# Side-chain substitutions in a minibinder for a TumE family protein

The target was a TumE family protein from a bacterial toxin-antitoxin system: MKNWARCGMLIDLIEQYSAIVQSWTVTNFDREGEDFRLKAQIIFVDGSQLRIRQMVIDGRLLKYAYQWQTQEGDLIIRWDNATHWPEVATFPHHKHVARNQDVTVMPSRGAELALVLEEIALSIKIPPDTHRDEF

The starting design was a 93-residue minibinder: MSKKNKKLEKKLKKLAKKYNIELFITDRAYFLDAPDENDPDEAGITIRKYKDGARVVIEDPPLIDYEFSSLSSAFKFAMEVIEKHEKKKAARR

Predicted structure:
């Protein structure tokens, strides 16, 4: 399997969510065989940022951290699989959600970046239902 | 694997546990991952084994790759890097 496909998967996802993406960068990509580490950043149209970190060993995603933060760098949501939260039902997957200066650890739908982008997209903008306005 | 390298591997495991660093071991490499909820850019470290040496890859911007003629030298270097970084983190907080 060619490792260039891993960057292509990220690019395809970014294109799918192009309506909310202002810019993006792959900051680090280190590959040997079927092992790689990836760091990337997406800047959204509202100025917020998603910092993406992945570690793949033997072609399998073993570690990830996705941190959505304001333009100023304040945490909004962080999705990761660090093994520090065994009480969470989706262990090791969890998310840190910032609310009113508190951070709460909650269940997470896992490592799929597409699900993370879906969650961000819903939060940034309400999907239009323009046909409902016609009656 | 040599007796010296087994001892250094045990030290690496202890150091990783001390700083809450996740360590993955394969026949090819040691992967260290230090997630920090306060620093999304926290660097990872990879110690790669080769027949005639080893490499330590540090995933700080920029990504830096250090070559060593032995695995034991790579272990020692990686552990020094970890200690230095953890000291800096403690001093900044």
């Amino acid at each position: 399997m060619k490792n260039w496909a891993r960057c292509g998967m990220l690019i395809d996802l970014i294109e799918q969510y192009s309506a909310i993406v202002q810019s993006w960068t792959v900051t680090n990509f280190d590959r040997e065989g079927e092992d790689f580490r990836l760091k990337a950043q997406i800047i959204f149209v509202d100025g917020s940022q998603l910092r993406i970190r992945q570690m793949v060993i033997d072609g399998r995603l073993l570690k990830y951290a996705y941190q959505w933060q304001t333009q100023e760098g304040d945490l909004i949501i962080r999705w990761d699989n660090a093994t520090h939260w065994p009480e969470v039902a989706t262990f090791p997957h969890h998310k840190h959600v910032a609310r009113n200066q508190d951070v709460t650890v909650m269940p997470s739908r896992g490592a799929e970046l597409a699900l993370v982008l879906e969650e961000i997209a819903l939060s940034i903008k309400i999907p239009p239902d323009t046909h409902r306005d016609e009656f | 694997m040599s007796k010296k390298n087994k001892k250094l591997e045990k030290k690496l495991k202890k150091l990783a546990k001390k700083y809450n660093i996740e360590l993955f071991i394969t026949d090819r490499a040691y992967f260290l991952d230090a997630p920090d909820e306060n620093d999304p850019d926290e660097a990872g470290i990879t110690i790669r084994k080769y027949k005639d040496g080893a490499r330590v890859v540090i995933e700080d911007p920029p990504l830096i790759d250090y070559e060593f003629s032995s695995l034991s030298s790579a272990f020692k270097f990686a552990m020094e890097v970890i200690e230095k970084h953890e000291k800096k983190k403690a001093a900044r907080r």

The site lay mostly on the target's strands and included basic Arg37, Lys39 and Arg53, acidic Asp30, Glu32 and Asp35, and nonpolar Met55, Ile57 and Leu62. All structures and changes in binding described here were computed, and none was measured. Every substitution was in the binder, and each variant was built on and compared with the running best, initially the starting design.

1. L32S and P35E changed strand residue Leu32, whose backbone hydrogen-bonded to target Arg37, and loop residue Pro35, which rested against target Ala82. The result was a large predicted loss, with no reliable pose. Serine favors strands less than leucine does, and removing proline loosens a loop, so either could have been responsible.

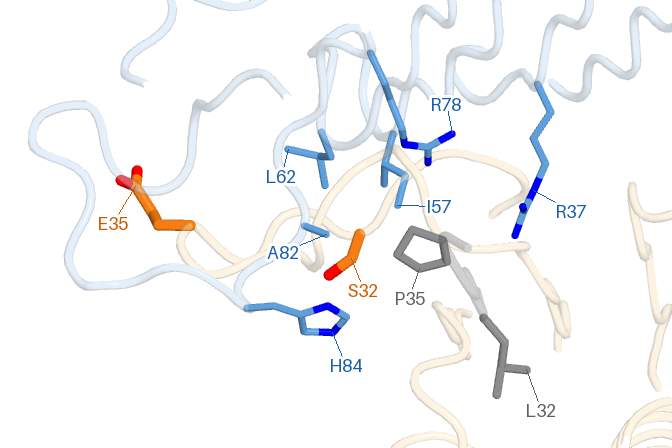
L32S and P35E laid onto the earlier pose near target Arg37 and Ala82, with old side chains gray, new ones orange and target residues blue. Dashes in these pictures mark polar contacts in a single prediction; only those that persist from model to model count as bonds in the text.

2. F24W and F31M replaced two strand phenylalanines covering target Met55 and Ile57; Phe24 also reached target Leu62 and Lys63, and Phe31 target Asp35. This variant was far inferior by the score. Trp24 kept only target Met55 and Leu62, while Met31 lost target Asp35, suggesting a poorer fit over the nonpolar patch.

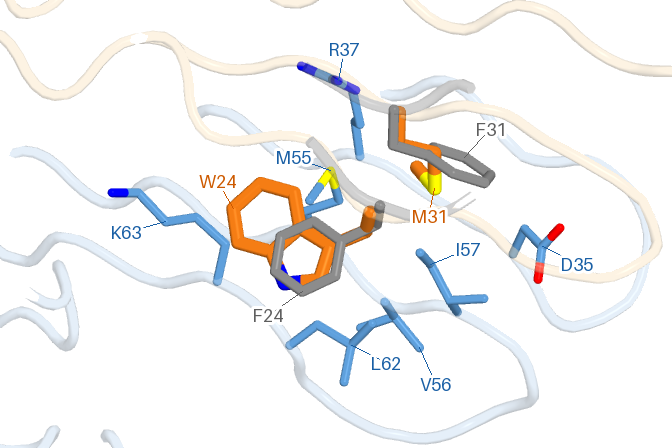
F24W and F31M with target Asp35, Met55, Ile57, Leu62 and Lys63.

3. R28L and E37M removed two loop charges: Arg28 had formed salt bridges with target Asp35 and Asp58, and Glu37 had lain against target Arg78 and His96. Binding was predicted to be much weaker. The pose shifted, with Leu28 meeting target Leu62 and Met37 grazing target Gln67 and Arg78. Nonpolar contact apparently could not replace the charge pairing.

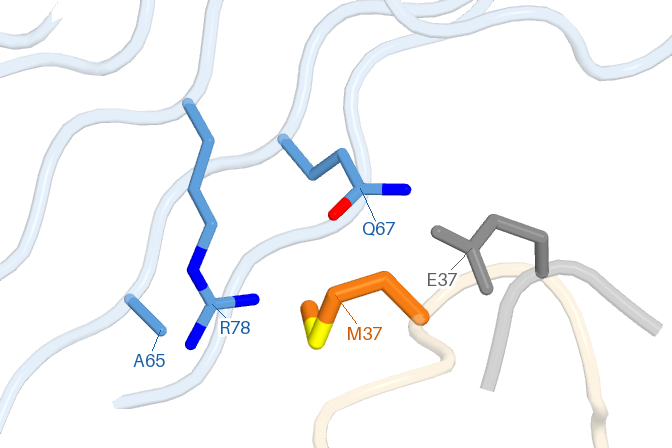
E37M with target Ala65, Gln67 and Arg78, the old binder laid onto the new pose.

4. E59Q and F77L altered strand residue Glu59, which paired with target Arg37 but sat close to target Asp30, and Phe77, a helix residue without lasting target contact. A predicted gain made this variant the running best. Gln59 hydrogen-bonded to target Asn28 and Arg37 and kept the backbone bond to target Lys39. Relief of repulsion from Asp30 was a plausible cause, although Leu77, still off the interface, may have contributed.

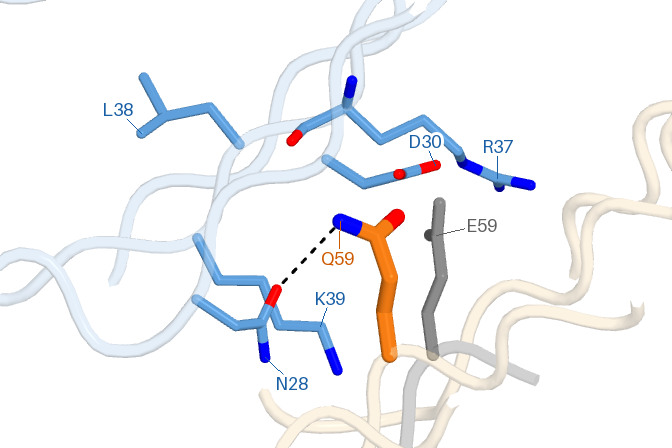
E59Q among target Asn28, Asp30, Arg37 and Lys39.

5. L32P and P62K changed Leu32, backbone-bonded to target Arg37, and loop residue Pro62, which had no persistent contact. The predicted loss was large, and no dependable pose emerged. Proline lacks a backbone NH and fits strands poorly, making it the likelier culprit, though it was not tested alone.

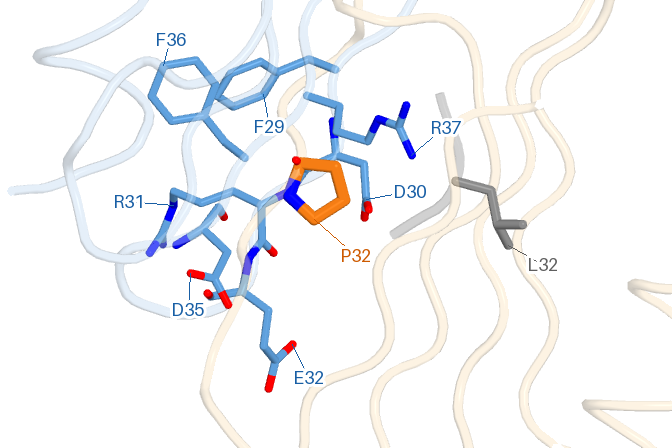
L32P laid onto the earlier pose near target Asp35, Phe36 and Arg37.

6. N20G and Q59M replaced loop residue Asn20, hydrogen-bonded to target His84, and Gln59, bonded to target Asn28 and Arg37. Predicted binding was essentially unchanged, and the running best stayed. Gly20 lost contact, while Met59 lay against Gln59's former partners and kept the backbone bond to target Lys39. Unless opposing effects cancelled, those side-chain hydrogen bonds seemed dispensable.

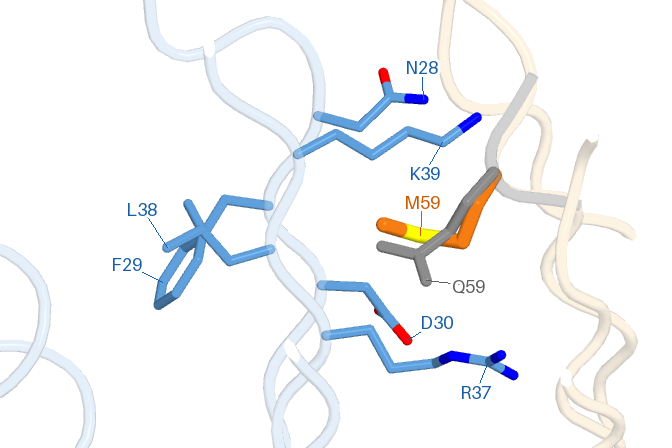
Q59M beside target Asn28, Arg37 and Lys39.

7. F31Y added a hydroxyl to the ring touching target Asp35, Met55 and Ile57. The variant was predicted to bind more weakly. Tyr31 kept those neighbors and hydrogen-bonded to Asp35, but binder Glu42 and Gln59 lost bonds to target Arg53 and the Arg37 backbone, respectively. Accommodating the hydroxyl may have cost more than its new bond returned.

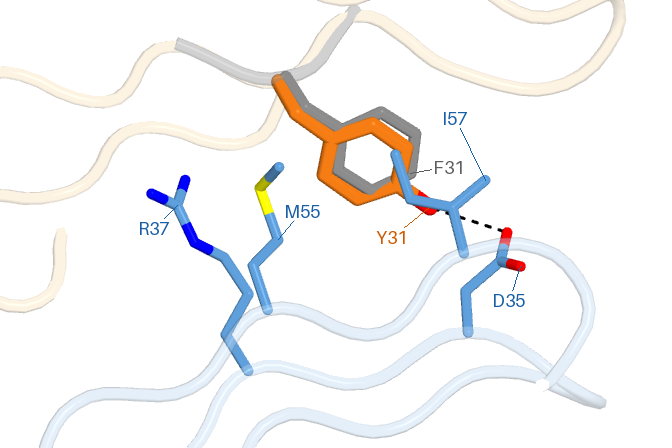
F31Y with target Asp35, Met55 and Ile57.

8. R28K and Q59D shortened Arg28, the partner of target Asp35 and Asp58, and Gln59, the partner of target Asn28 and Arg37. By the score, the pair was far inferior. Lys28 held no stable contact, and Asp59 paired with target Lys39 but left Arg37. Lysine may have lacked arginine's reach, while aspartate returned negative charge to the vicinity of target Asp30.

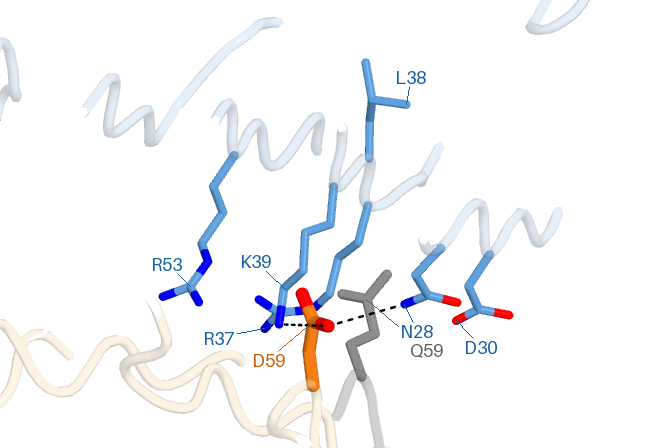
Q59D near target Asn28, Asp30, Arg37 and Lys39.

9. E42R reversed the charge of a loop residue whose backbone hydrogen bonds involved target Lys39 and Arg53. A predicted loss followed. Arg42 lost those bonds and only brushed Arg53, probably because these basic neighbors favored an acidic side chain.

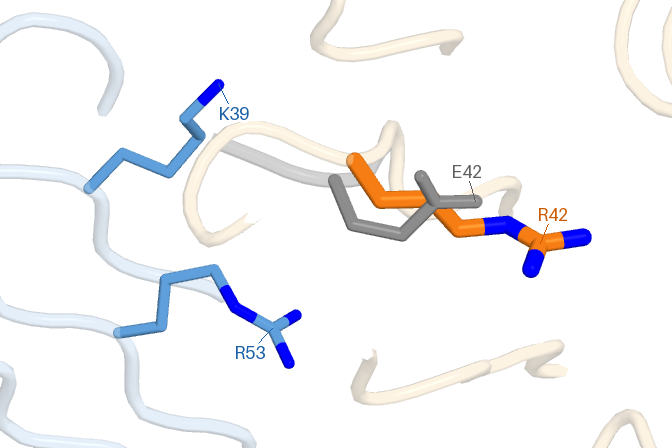
E42R beside target Lys39 and Arg53.

10. F31V and P35E replaced Phe31, on target Asp35, Met55 and Ile57, and Pro35, now only skimming target Arg53 and Arg78. The variant was predicted to bind far more weakly and had no trustworthy pose. Valine may have been too small to cover the patch, but P35E had also featured in variant 1 and could have shared the blame.

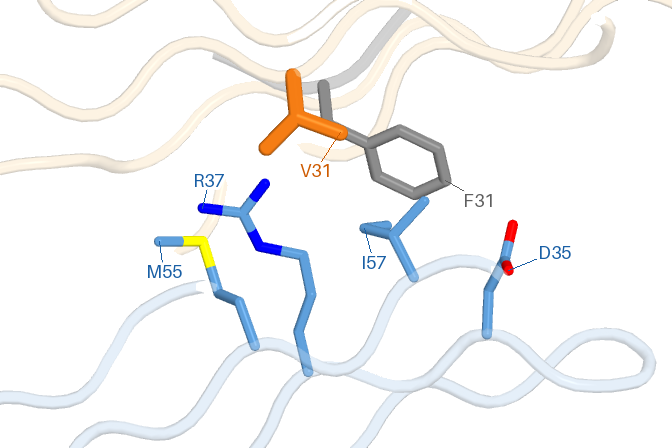
F31V with target Asp35, Met55 and Ile57.

11. R48E and Q59I changed strand residue Arg48, which paired with target Asp30 and lay against Glu32, and Gln59, bonded to target Asn28 and Arg37. Predicted binding fell sharply, leaving no credible pose. Glutamate facing the acidic patch probably caused repulsion, although branched Ile59 may also have fitted badly.

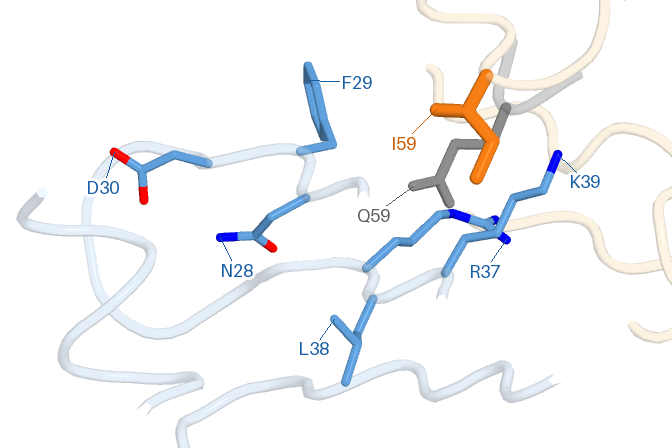
Q59I near target Asn28, Asp30 and Arg37.

12. F24W, this time alone, enlarged the ring lying on target Met55, Ile57, Leu62 and Lys63. It was inferior by the score. Trp24 retained those contacts, but binder Glu42 and Gln59 lost hydrogen bonds to target Arg53 and Arg37, respectively. The bulkier ring may have nudged the binder out of position.

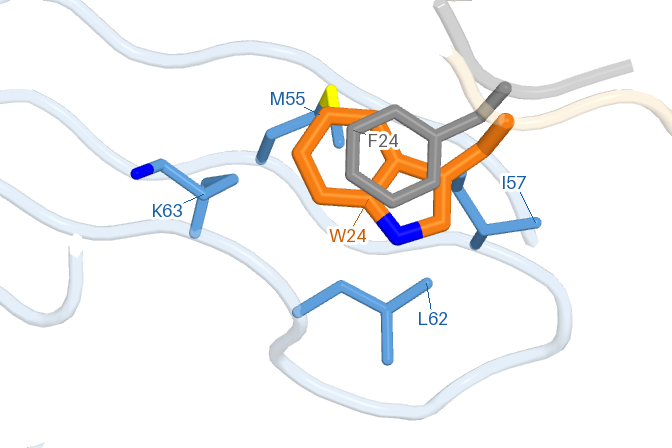
F24W against target Met55, Ile57, Leu62 and Lys63.

13. L32I and I45L swapped isomers at two strand positions with backbone hydrogen bonds to target Arg37. The score hardly moved, and neither substitution was kept. Both bonds survived, suggesting that these positions tolerated similar nonpolar side chains that preserved the strands.

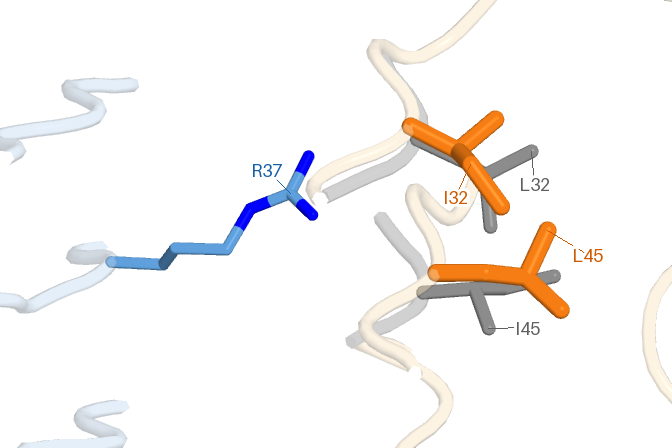
L32I and I45L with target Arg37.

14. D39Q and E42I neutralized loop residues Asp39, which had no regular contact, and Glu42, with its backbone bonds to target Lys39 and Arg53. The outcome was a predicted loss. Gln39 grazed target Arg51, Ile42 lost contact, and binder Asp41 lost its salt bridge to Arg51. Less negative charge probably loosened the loop's hold on this basic surface.

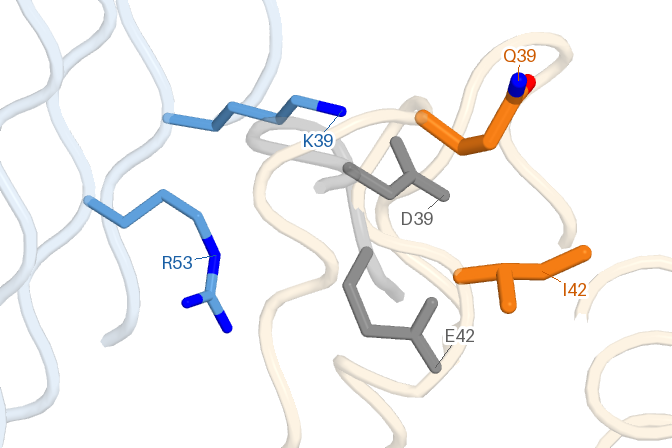
D39Q and E42I near target Lys39 and Arg53.

15. A43L enlarged a strand residue that had scarcely touched target Lys39. Predicted to bind more tightly, this variant became the running best. Leu43 made a backbone hydrogen bond to target Arg53, while binder Glu42 lost its own such bond but settled against Arg53 and formed a salt bridge with target Arg78. Leucine may have helped by repositioning the adjoining loop.

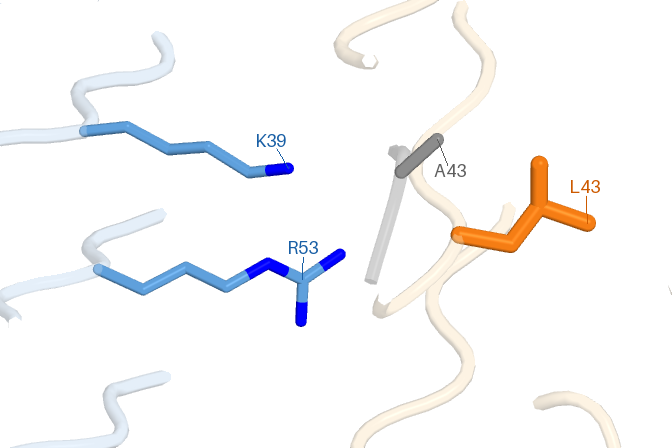
A43L beside target Lys39 and Arg53.

16. D60G and P62G changed a loop in which Asp60 lightly touched target Asn28 and Lys39 and Pro62 had no lasting contact. The pair was superior by the score and was carried forward. Gly60 took over the backbone bond to Lys39 from binder Gln59, which also lost its hydrogen bonds to target Arg37, and Gly62 brushed Asn28. Added flexibility may have let the loop fit better, though neither glycine was tested alone.

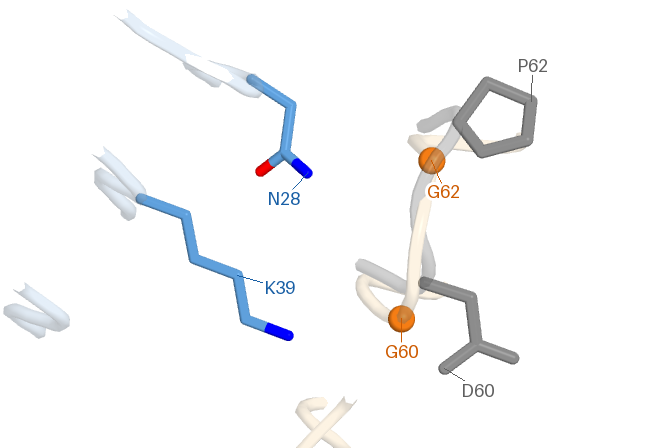
D60G and P62G with target Asn28 and Lys39.

17. E42K and Y50D replaced Glu42, now paired with target Arg78 and lying against Arg53, and strand residue Tyr50, hydrogen-bonded to target Glu32. A large predicted loss resulted. Lys42 sat near the like charge of Arg53, Asp50 lost contact, and binder Leu43 lost its backbone bond. Charge mismatch at either position could have explained this.

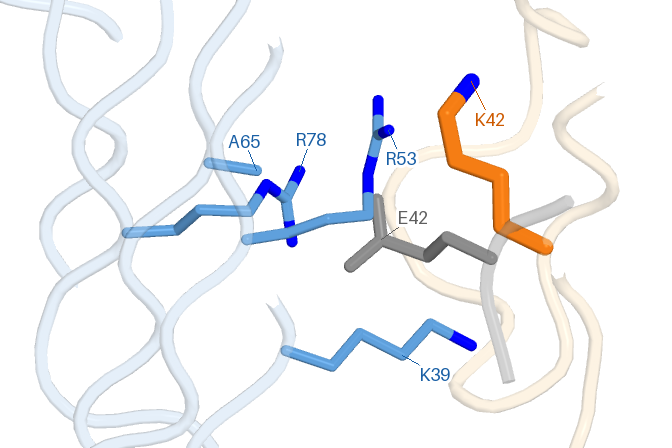
E42K near target Lys39, Arg53 and Arg78.

The overall best was variant 16, carrying A43L, E59Q, D60G, P62G and F77L, with a confidently modelled interface and a large predicted gain over the start: MSKKNKKLEKKLKKLAKKYNIELFITDRAYFLDAPDENDPDELGITIRKYKDGARVVIQGPGLIDYEFSSLSSAFKLAMEVIEKHEKKKAARR

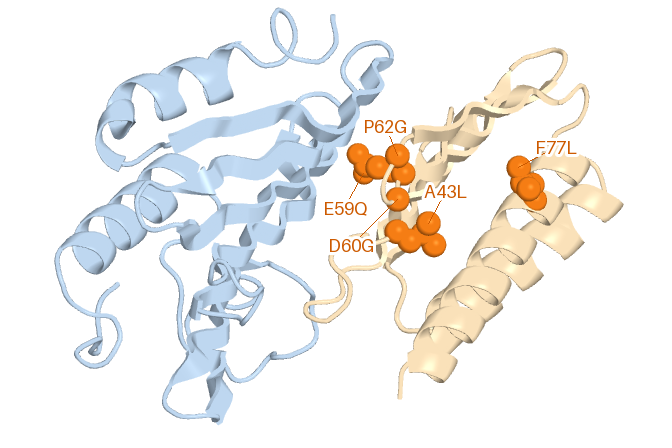
The final complex, with the target pale blue, the binder pale orange and side chains differing from the start as orange spheres.

Against this target, the predictions favored phenylalanines at binder positions 24 and 31 over the target's Met55 and Ile57 patch; tryptophan at 24 and tyrosine at 31 each scored worse. They also favored matched charges: binder Arg28, Arg48 and Arg55 facing the target's acidic residues, and binder Asp33 and Glu42 facing its arginines. Beside target Asp30, binder position 59 appeared best served by a long, neutral side chain such as glutamine or methionine.

Backbone hydrogen bonds completed the modelled interface, with leucine or isoleucine at binder positions 32 and 45 holding target Arg37, binder Leu43 holding target Arg53, and the loop containing binder Gly60 and Gly62 reaching target Lys39. The predictions argued against positive charge at binder position 42 and, less certainly because these came in pairs, against proline or serine at 32, glutamate at 35 or 48, and replacing Arg28.